Substitutions in a nanobody against a DUF3173 protein

The target was a DUF3173 domain-containing protein from Flavobacteriales: MKKTNTYEPIDREIVKQMSIDIQAYLVENNLERVKTKDLMPFLIEKGYFPHDRKKGYPLRQILNDLERSEELSLLPQASPEKLEVEREKDKSKKISTYWYFNPVK

The starting nanobody, numbered sequentially like the target, was: QVQLQESGGGLVQAGGSLRLSCAGSGRTVSNNNVAWFRQAPGKEREFVSSISRSGSRTVYRDSVKGRFTIARDNAANAVYLQMNSLKPEDTAVYYCAASDTLLRLRYWGQGTQVTVSS

The predicted pose of the binder on its target:
Amino acid sequence: MKKTNTYEPIDREIVKQMSIDIQAYLVENNLERVKTKDLMPFLIEKGYFPHDRKKGYPLRQILNDLERSEELSLLPQASPEKLEVEREKDKSKKISTYWYFNPVK
Amino acid sequence: QVQLQESGGGLVQAGGSLRLSCAGSGRTVSNNNVAWFRQAPGKEREFVSSISRSGSRTVYRDSVKGRFTIARDNAANAVYLQMNSLKPEDTAVYYCAASDTLLRLRYWGQGTQVTVSS
């Protein structure tokens, strides 16, 4: 038997409810292009995360996992933007992902 | 080994009430956020309600708002779901789950049947 992981999988039904809550929040407050750090207080208030660190990192972890598993459609408000940035230390280039939230129509 | 157990299900007429309990061993409830889900035959499991570890924050699916109330009693290591004004559409097996983050649920109960007759 293959030893898999020590981590519980992301619950799809909770992600769907979180999407509903995010949509209502964005529409009710007339918001668009919201960054992960700016959603964290709302999401903590709703109980999706216990706390924030690194300005939205817990939400970015979820988003990266959903993208990797090809389940990002469960949270359609979220859009990744991939940008090539130059690393200061050695001038090499890497792709960085930035996440933005918009209401769906 | 059972770490969460639901109870309080049963048969009730439409318009009636039931109170479900989710009890845990150790601190599986008192240390965690708790969510209720339900699943009817042939349907996907759906979220019903959740309560934060402190009890200060609750969430309800729209179709149960105003009819269902979630509450916790951490001294009893339990969470309750008071279900009022029950409808046949509420018929399902109800499950509780607990975790330190709702997005990654660690502990699950085995379910309790709720049947609402018209």

Every structure and outcome here was computed, and none was measured.

We begin in the binder's CDR2, where introducing R57M raised the predicted affinity. The arginine had rested against target E45, and methionine reached both E45 and K46. An uncharged chain may lie more comfortably beside that lysine. This mutant became the parent sequence.

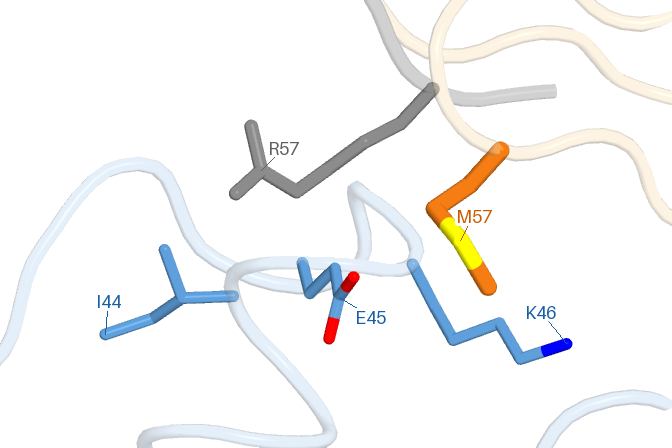
R57M near target E45 and K46, with the old side chain gray, the new one orange and the target blue. Throughout, dashed lines are the polar contacts of just the one model drawn; the text counts only contacts that most of the models share.

M57K with R104N is worth a look, because it sharply impaired predicted binding. In the parent, CDR3 residue R104 lay against target I10, hydrogen-bonded to the E8 backbone and formed a salt bridge with D65. Asparagine is short and neutral, and lysine restored a positive charge near target K46. Either could have hurt, but the mutant could not be placed reliably.

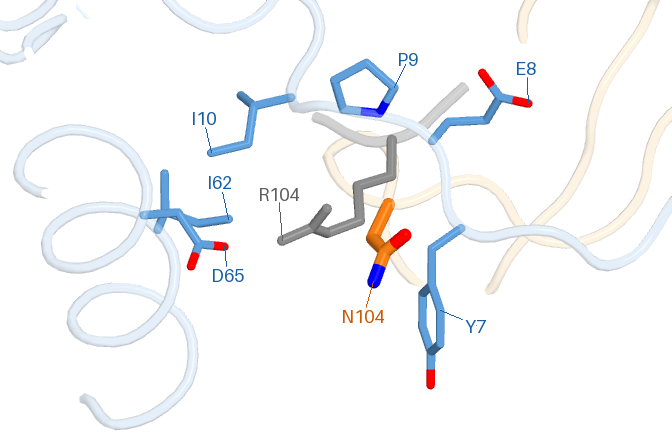
R104N amid target E8, I10 and D65.

Introducing L102I into CDR3 greatly decreased the predicted affinity. The leucine had touched target I14 and made a backbone-to-backbone hydrogen bond with G47. Isoleucine branches closer to the backbone and might crowd that bond, although no dependable complex emerged to show it.

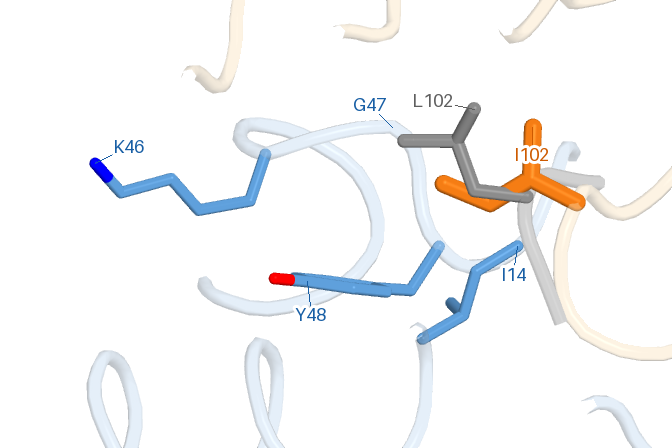
L102I near target I14 and G47.

Following R106Y, also in CDR3, the binder was expected to hold the target far less tightly. The arginine had only grazed target E8, and the mutant's position was uncertain, so the contacts did not explain so large a drop.

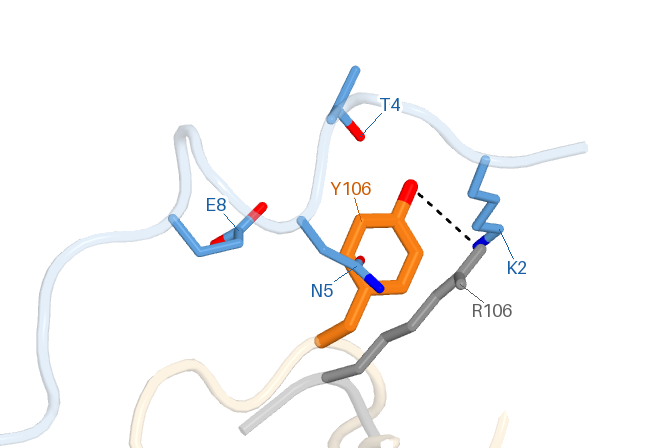
R106Y near target N5 and E8.

The modeled complex suggested that L103I loosened binding relative to the parent sequence. This CDR3 leucine sat among target I14, V15, M18, Y48, F49 and I62, with its backbone hydrogen-bonded to that of D11. Isoleucine kept most of this and gained I10, but lost Y48. The hydrophobic pocket seemed sensitive to shape.

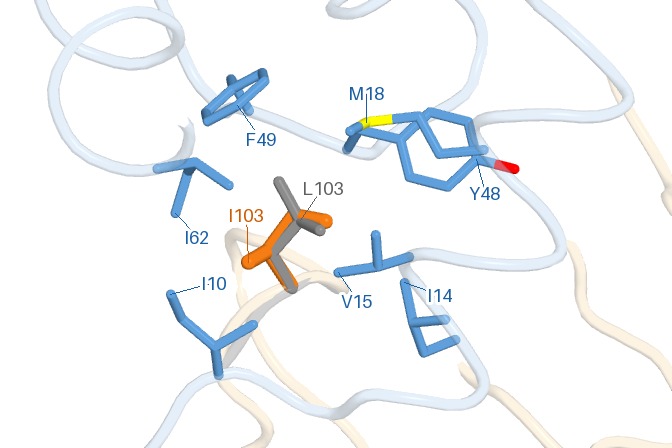
L103I among target I10, I14, V15, M18, Y48, F49 and I62.

Back in CDR2, introducing V59W lowered the predicted affinity steeply. Valine had rested on Q17, in a target helix. Tryptophan may have been too bulky there, though the model settled on no convincing arrangement.

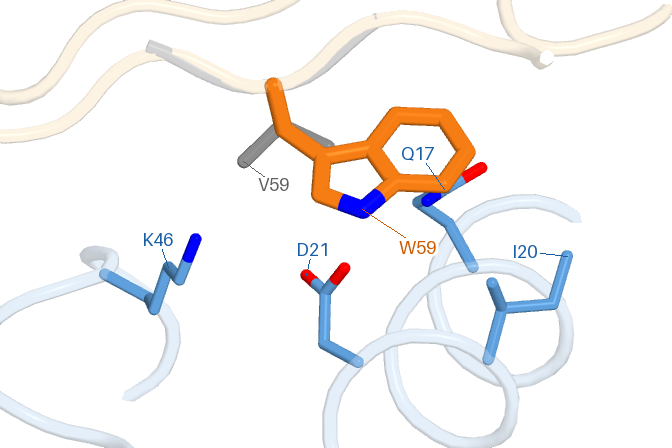
V59W near target Q17 and D21, with the mutant overlaid on the parent's pose.

T101F with L103F deserves a look, because the pair severely impaired predicted binding. Phenylalanine at CDR3 position 101 removed the hydroxyl from a residue that had hydrogen-bonded to the target's Y48 backbone, while at 103 it brought a rigid ring to the pocket. No trustworthy structure resulted, and either substitution could have been responsible.

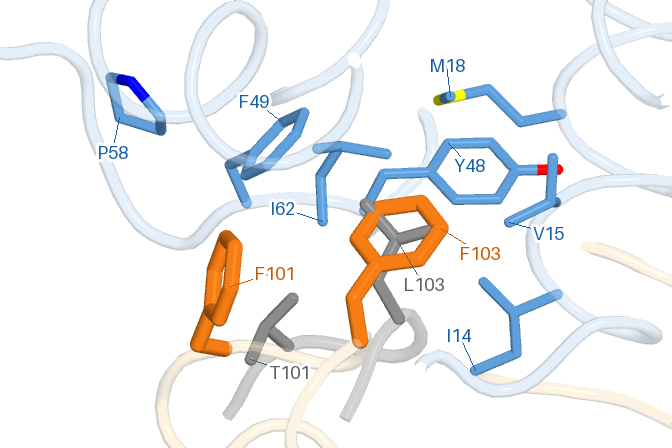
T101F and L103F near target M18, Y48 and F49.

Introducing M57P with L103M decreased the predicted affinity by a wide margin. Proline still touched target E45 and K46, and binder F37 gained a contact with target D11. Methionine at 103 kept the backbone bond but lost target I14 and V15. A poorly filled pocket was one plausible cause, and proline's constraint on CDR2 was another.

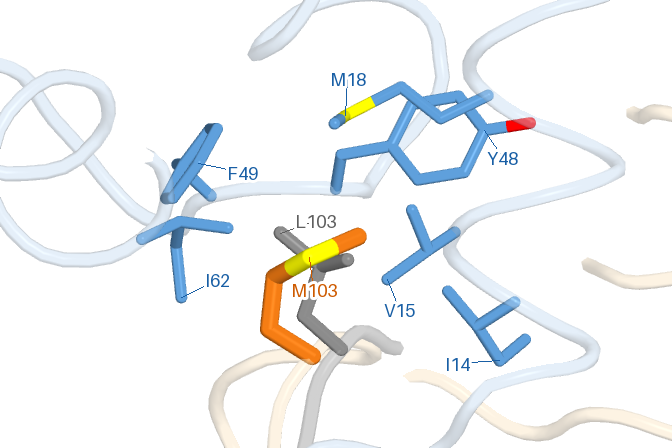
L103M among target I14, V15, M18 and F49.

Following T101W and L102M, the binder was predicted to bind much less tightly. Tryptophan traded the hydrogen bond to target Y48 for contact with F49 and P50, and methionine kept I14 but lost G47. The whole binder shifted, gaining some contacts but breaking the salt bridge between its framework R45 and target D11.

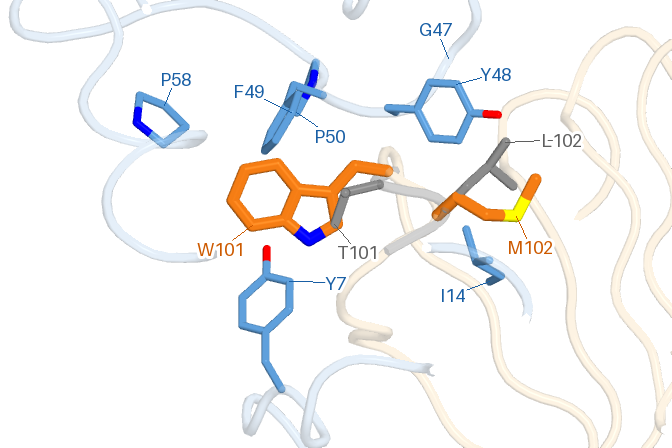
T101W and L102M near target I14, G47, F49 and P50.

For L102M alone, the modeling suggested a far looser hold than the parent's, with no credible placement on the target. This substitution was therefore damaging even without the tryptophan. Since isoleucine had also fared badly, the site beside target I14 and G47 appeared to need leucine's particular shape.

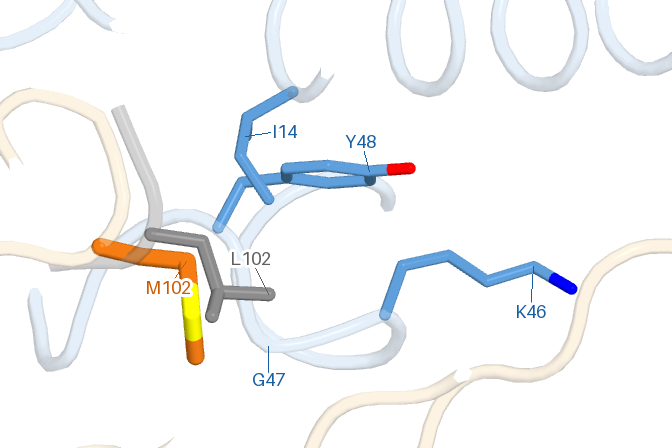
L102M near target I14, G47 and Y48.

Introducing D100F with R104H, both in CDR3, lowered the predicted affinity dramatically. Phenylalanine rested on target P50, which aspartate had only brushed. Histidine kept target E8 and I10 but lost the salt bridge to D65, as one might expect of a shorter, mostly neutral residue. New contacts from binder E44 to target K16 and binder V59 to target K46 did not compensate, and neither substitution could be singled out.

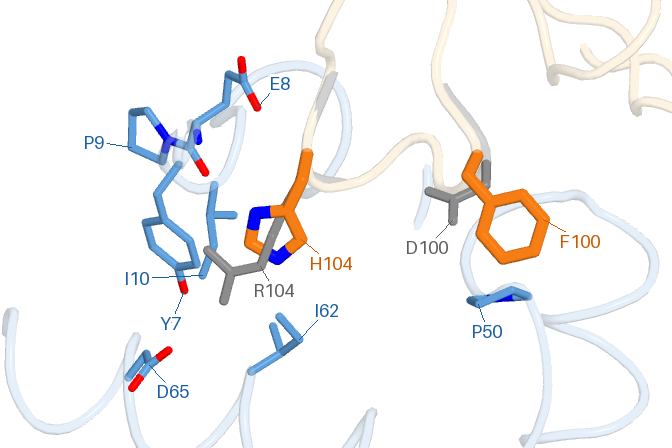
D100F and R104H with target E8, I10, P50 and D65.

T101S is worth a look, because it improved predicted binding. Serine kept the hydrogen bond to the target's Y48 backbone, and the neighboring binder D100 now settled against target P50. Dropping threonine's methyl group perhaps let the loop sit closer. This mutant, carrying R57M and T101S, became the parent sequence.

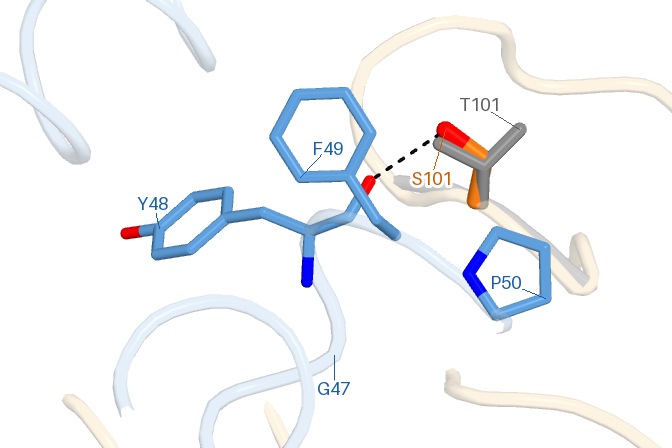
T101S near target Y48 and P50.

Introducing R104K decreased the predicted affinity drastically. Lysine preserved the charge, yet it only skimmed target E8 and lost the hydrogen bond, the I10 contact and the D65 salt bridge. Arginine's longer reach and broad guanidinium group were probably needed to engage all three residues together.

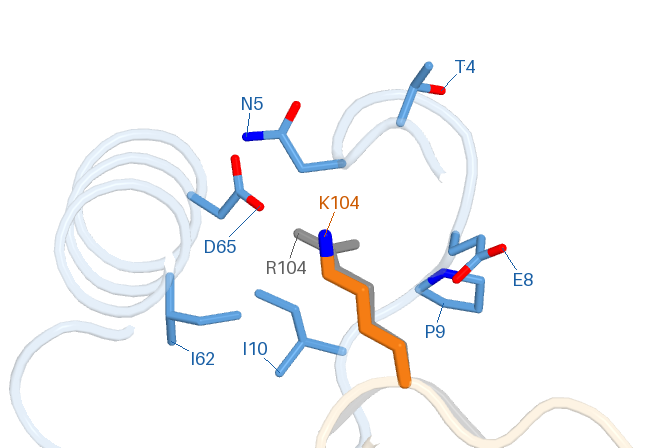
R104K near target E8, I10 and D65.

Following S101Y and L105P, both in CDR3, the expected hold on the target was much weaker. Tyrosine lay against target Y48, F49 and P50 but gave up the hydrogen bond, and binder L102 lost its contact with Y48. Proline still touched target D11, as leucine had. Every aromatic tried at 101 had now fared poorly, though always alongside a second substitution.

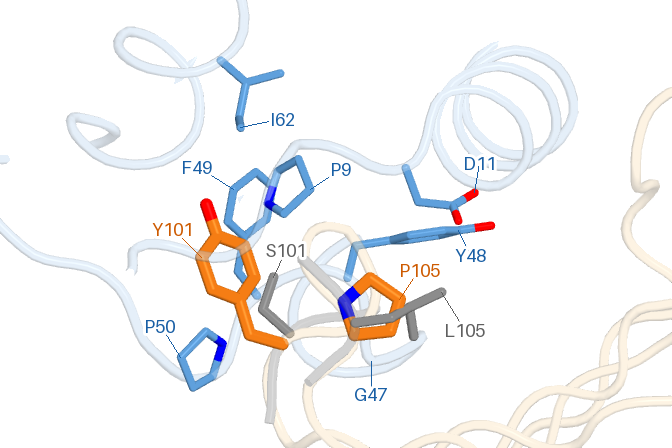
S101Y and L105P with target D11, Y48, F49 and P50.

The modeling suggested that R104I with R106N greatly loosened binding. In this parent, binder R106 formed a salt bridge with target E8, as R104 did with D65. The pair removed both positive charges facing those acids, a likely cause, although the mutant's geometry was too uncertain to confirm it.

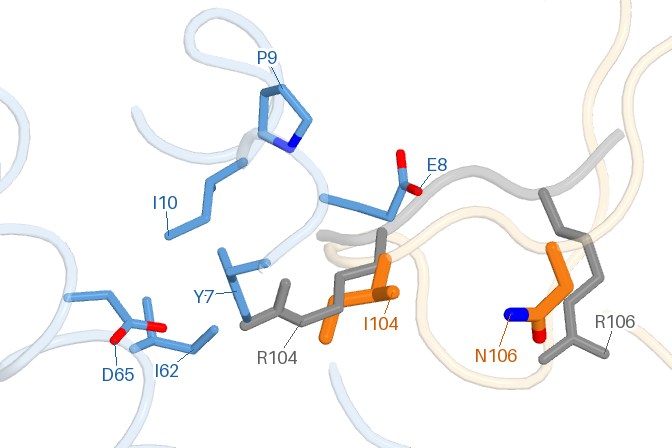
R104I and R106N near target E8, I10 and D65.

Introducing S52N in CDR2 with D100E in CDR3 raised the predicted affinity. Serine had scarcely reached target E45 and K46, whereas the longer asparagine hydrogen-bonded to the E45 backbone. Glutamate rested on target P50, as aspartate had. The new bond was a tempting explanation, but neither substitution was tried alone. Both were kept.

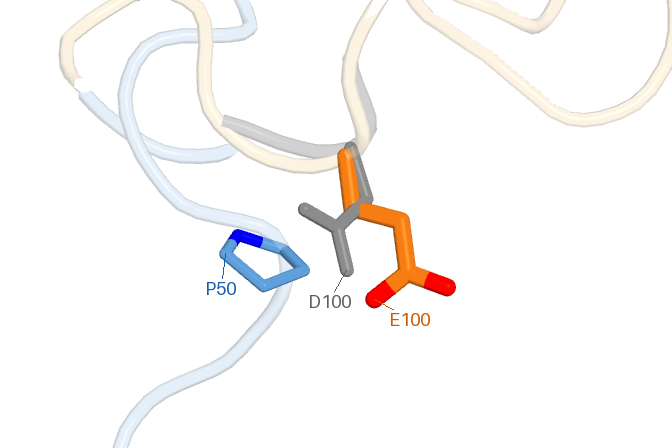
D100E beside target P50.

That mutant was the best overall. With R57M, T101S, S52N and D100E, it had a confidently modeled interface and was predicted to bind far better than the starting nanobody.

Its sequence was: QVQLQESGGGLVQAGGSLRLSCAGSGRTVSNNNVAWFRQAPGKEREFVSSINRSGSMTVYRDSVKGRFTIARDNAANAVYLQMNSLKPEDTAVYYCAASESLLRLRYWGQGTQVTVSS

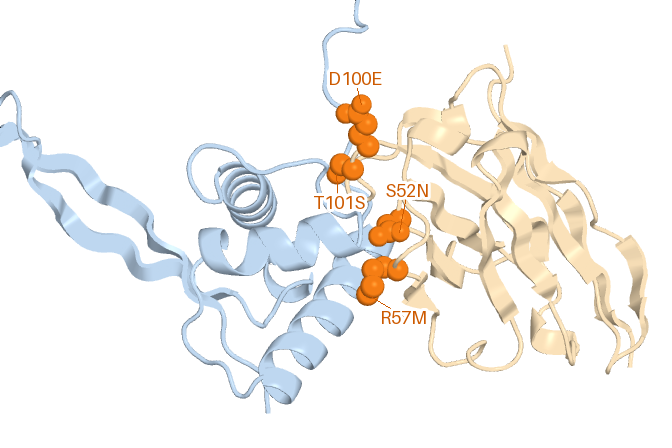
The whole final complex, with the target pale blue, the binder pale orange and the side chains that differ from the start as orange spheres.

So what did this target want from a binder? The predictions favored a CDR3 core of leucine at 102 against target I14 and G47, leucine at 103 in the hydrophobic pocket, and arginine at 104 spanning target E8, I10 and D65. Beside these, they favored a small hydroxyl side chain at 101 for the target's Y48 backbone, and keeping arginine at 106. In CDR2 they preferred methionine at 57 and valine at 59, with asparagine at 52 supported only together with glutamate at 100. The binder's framework F37 and F47 covered target I14, and its R45 paired with target D11, although none of these was varied.

The predictions argued against tryptophan at 59, tyrosine at 106 and, less directly, aromatics at 101. Above all, they warned against seemingly conservative swaps at 102 to 104, where matching hydrophobicity or charge was not enough.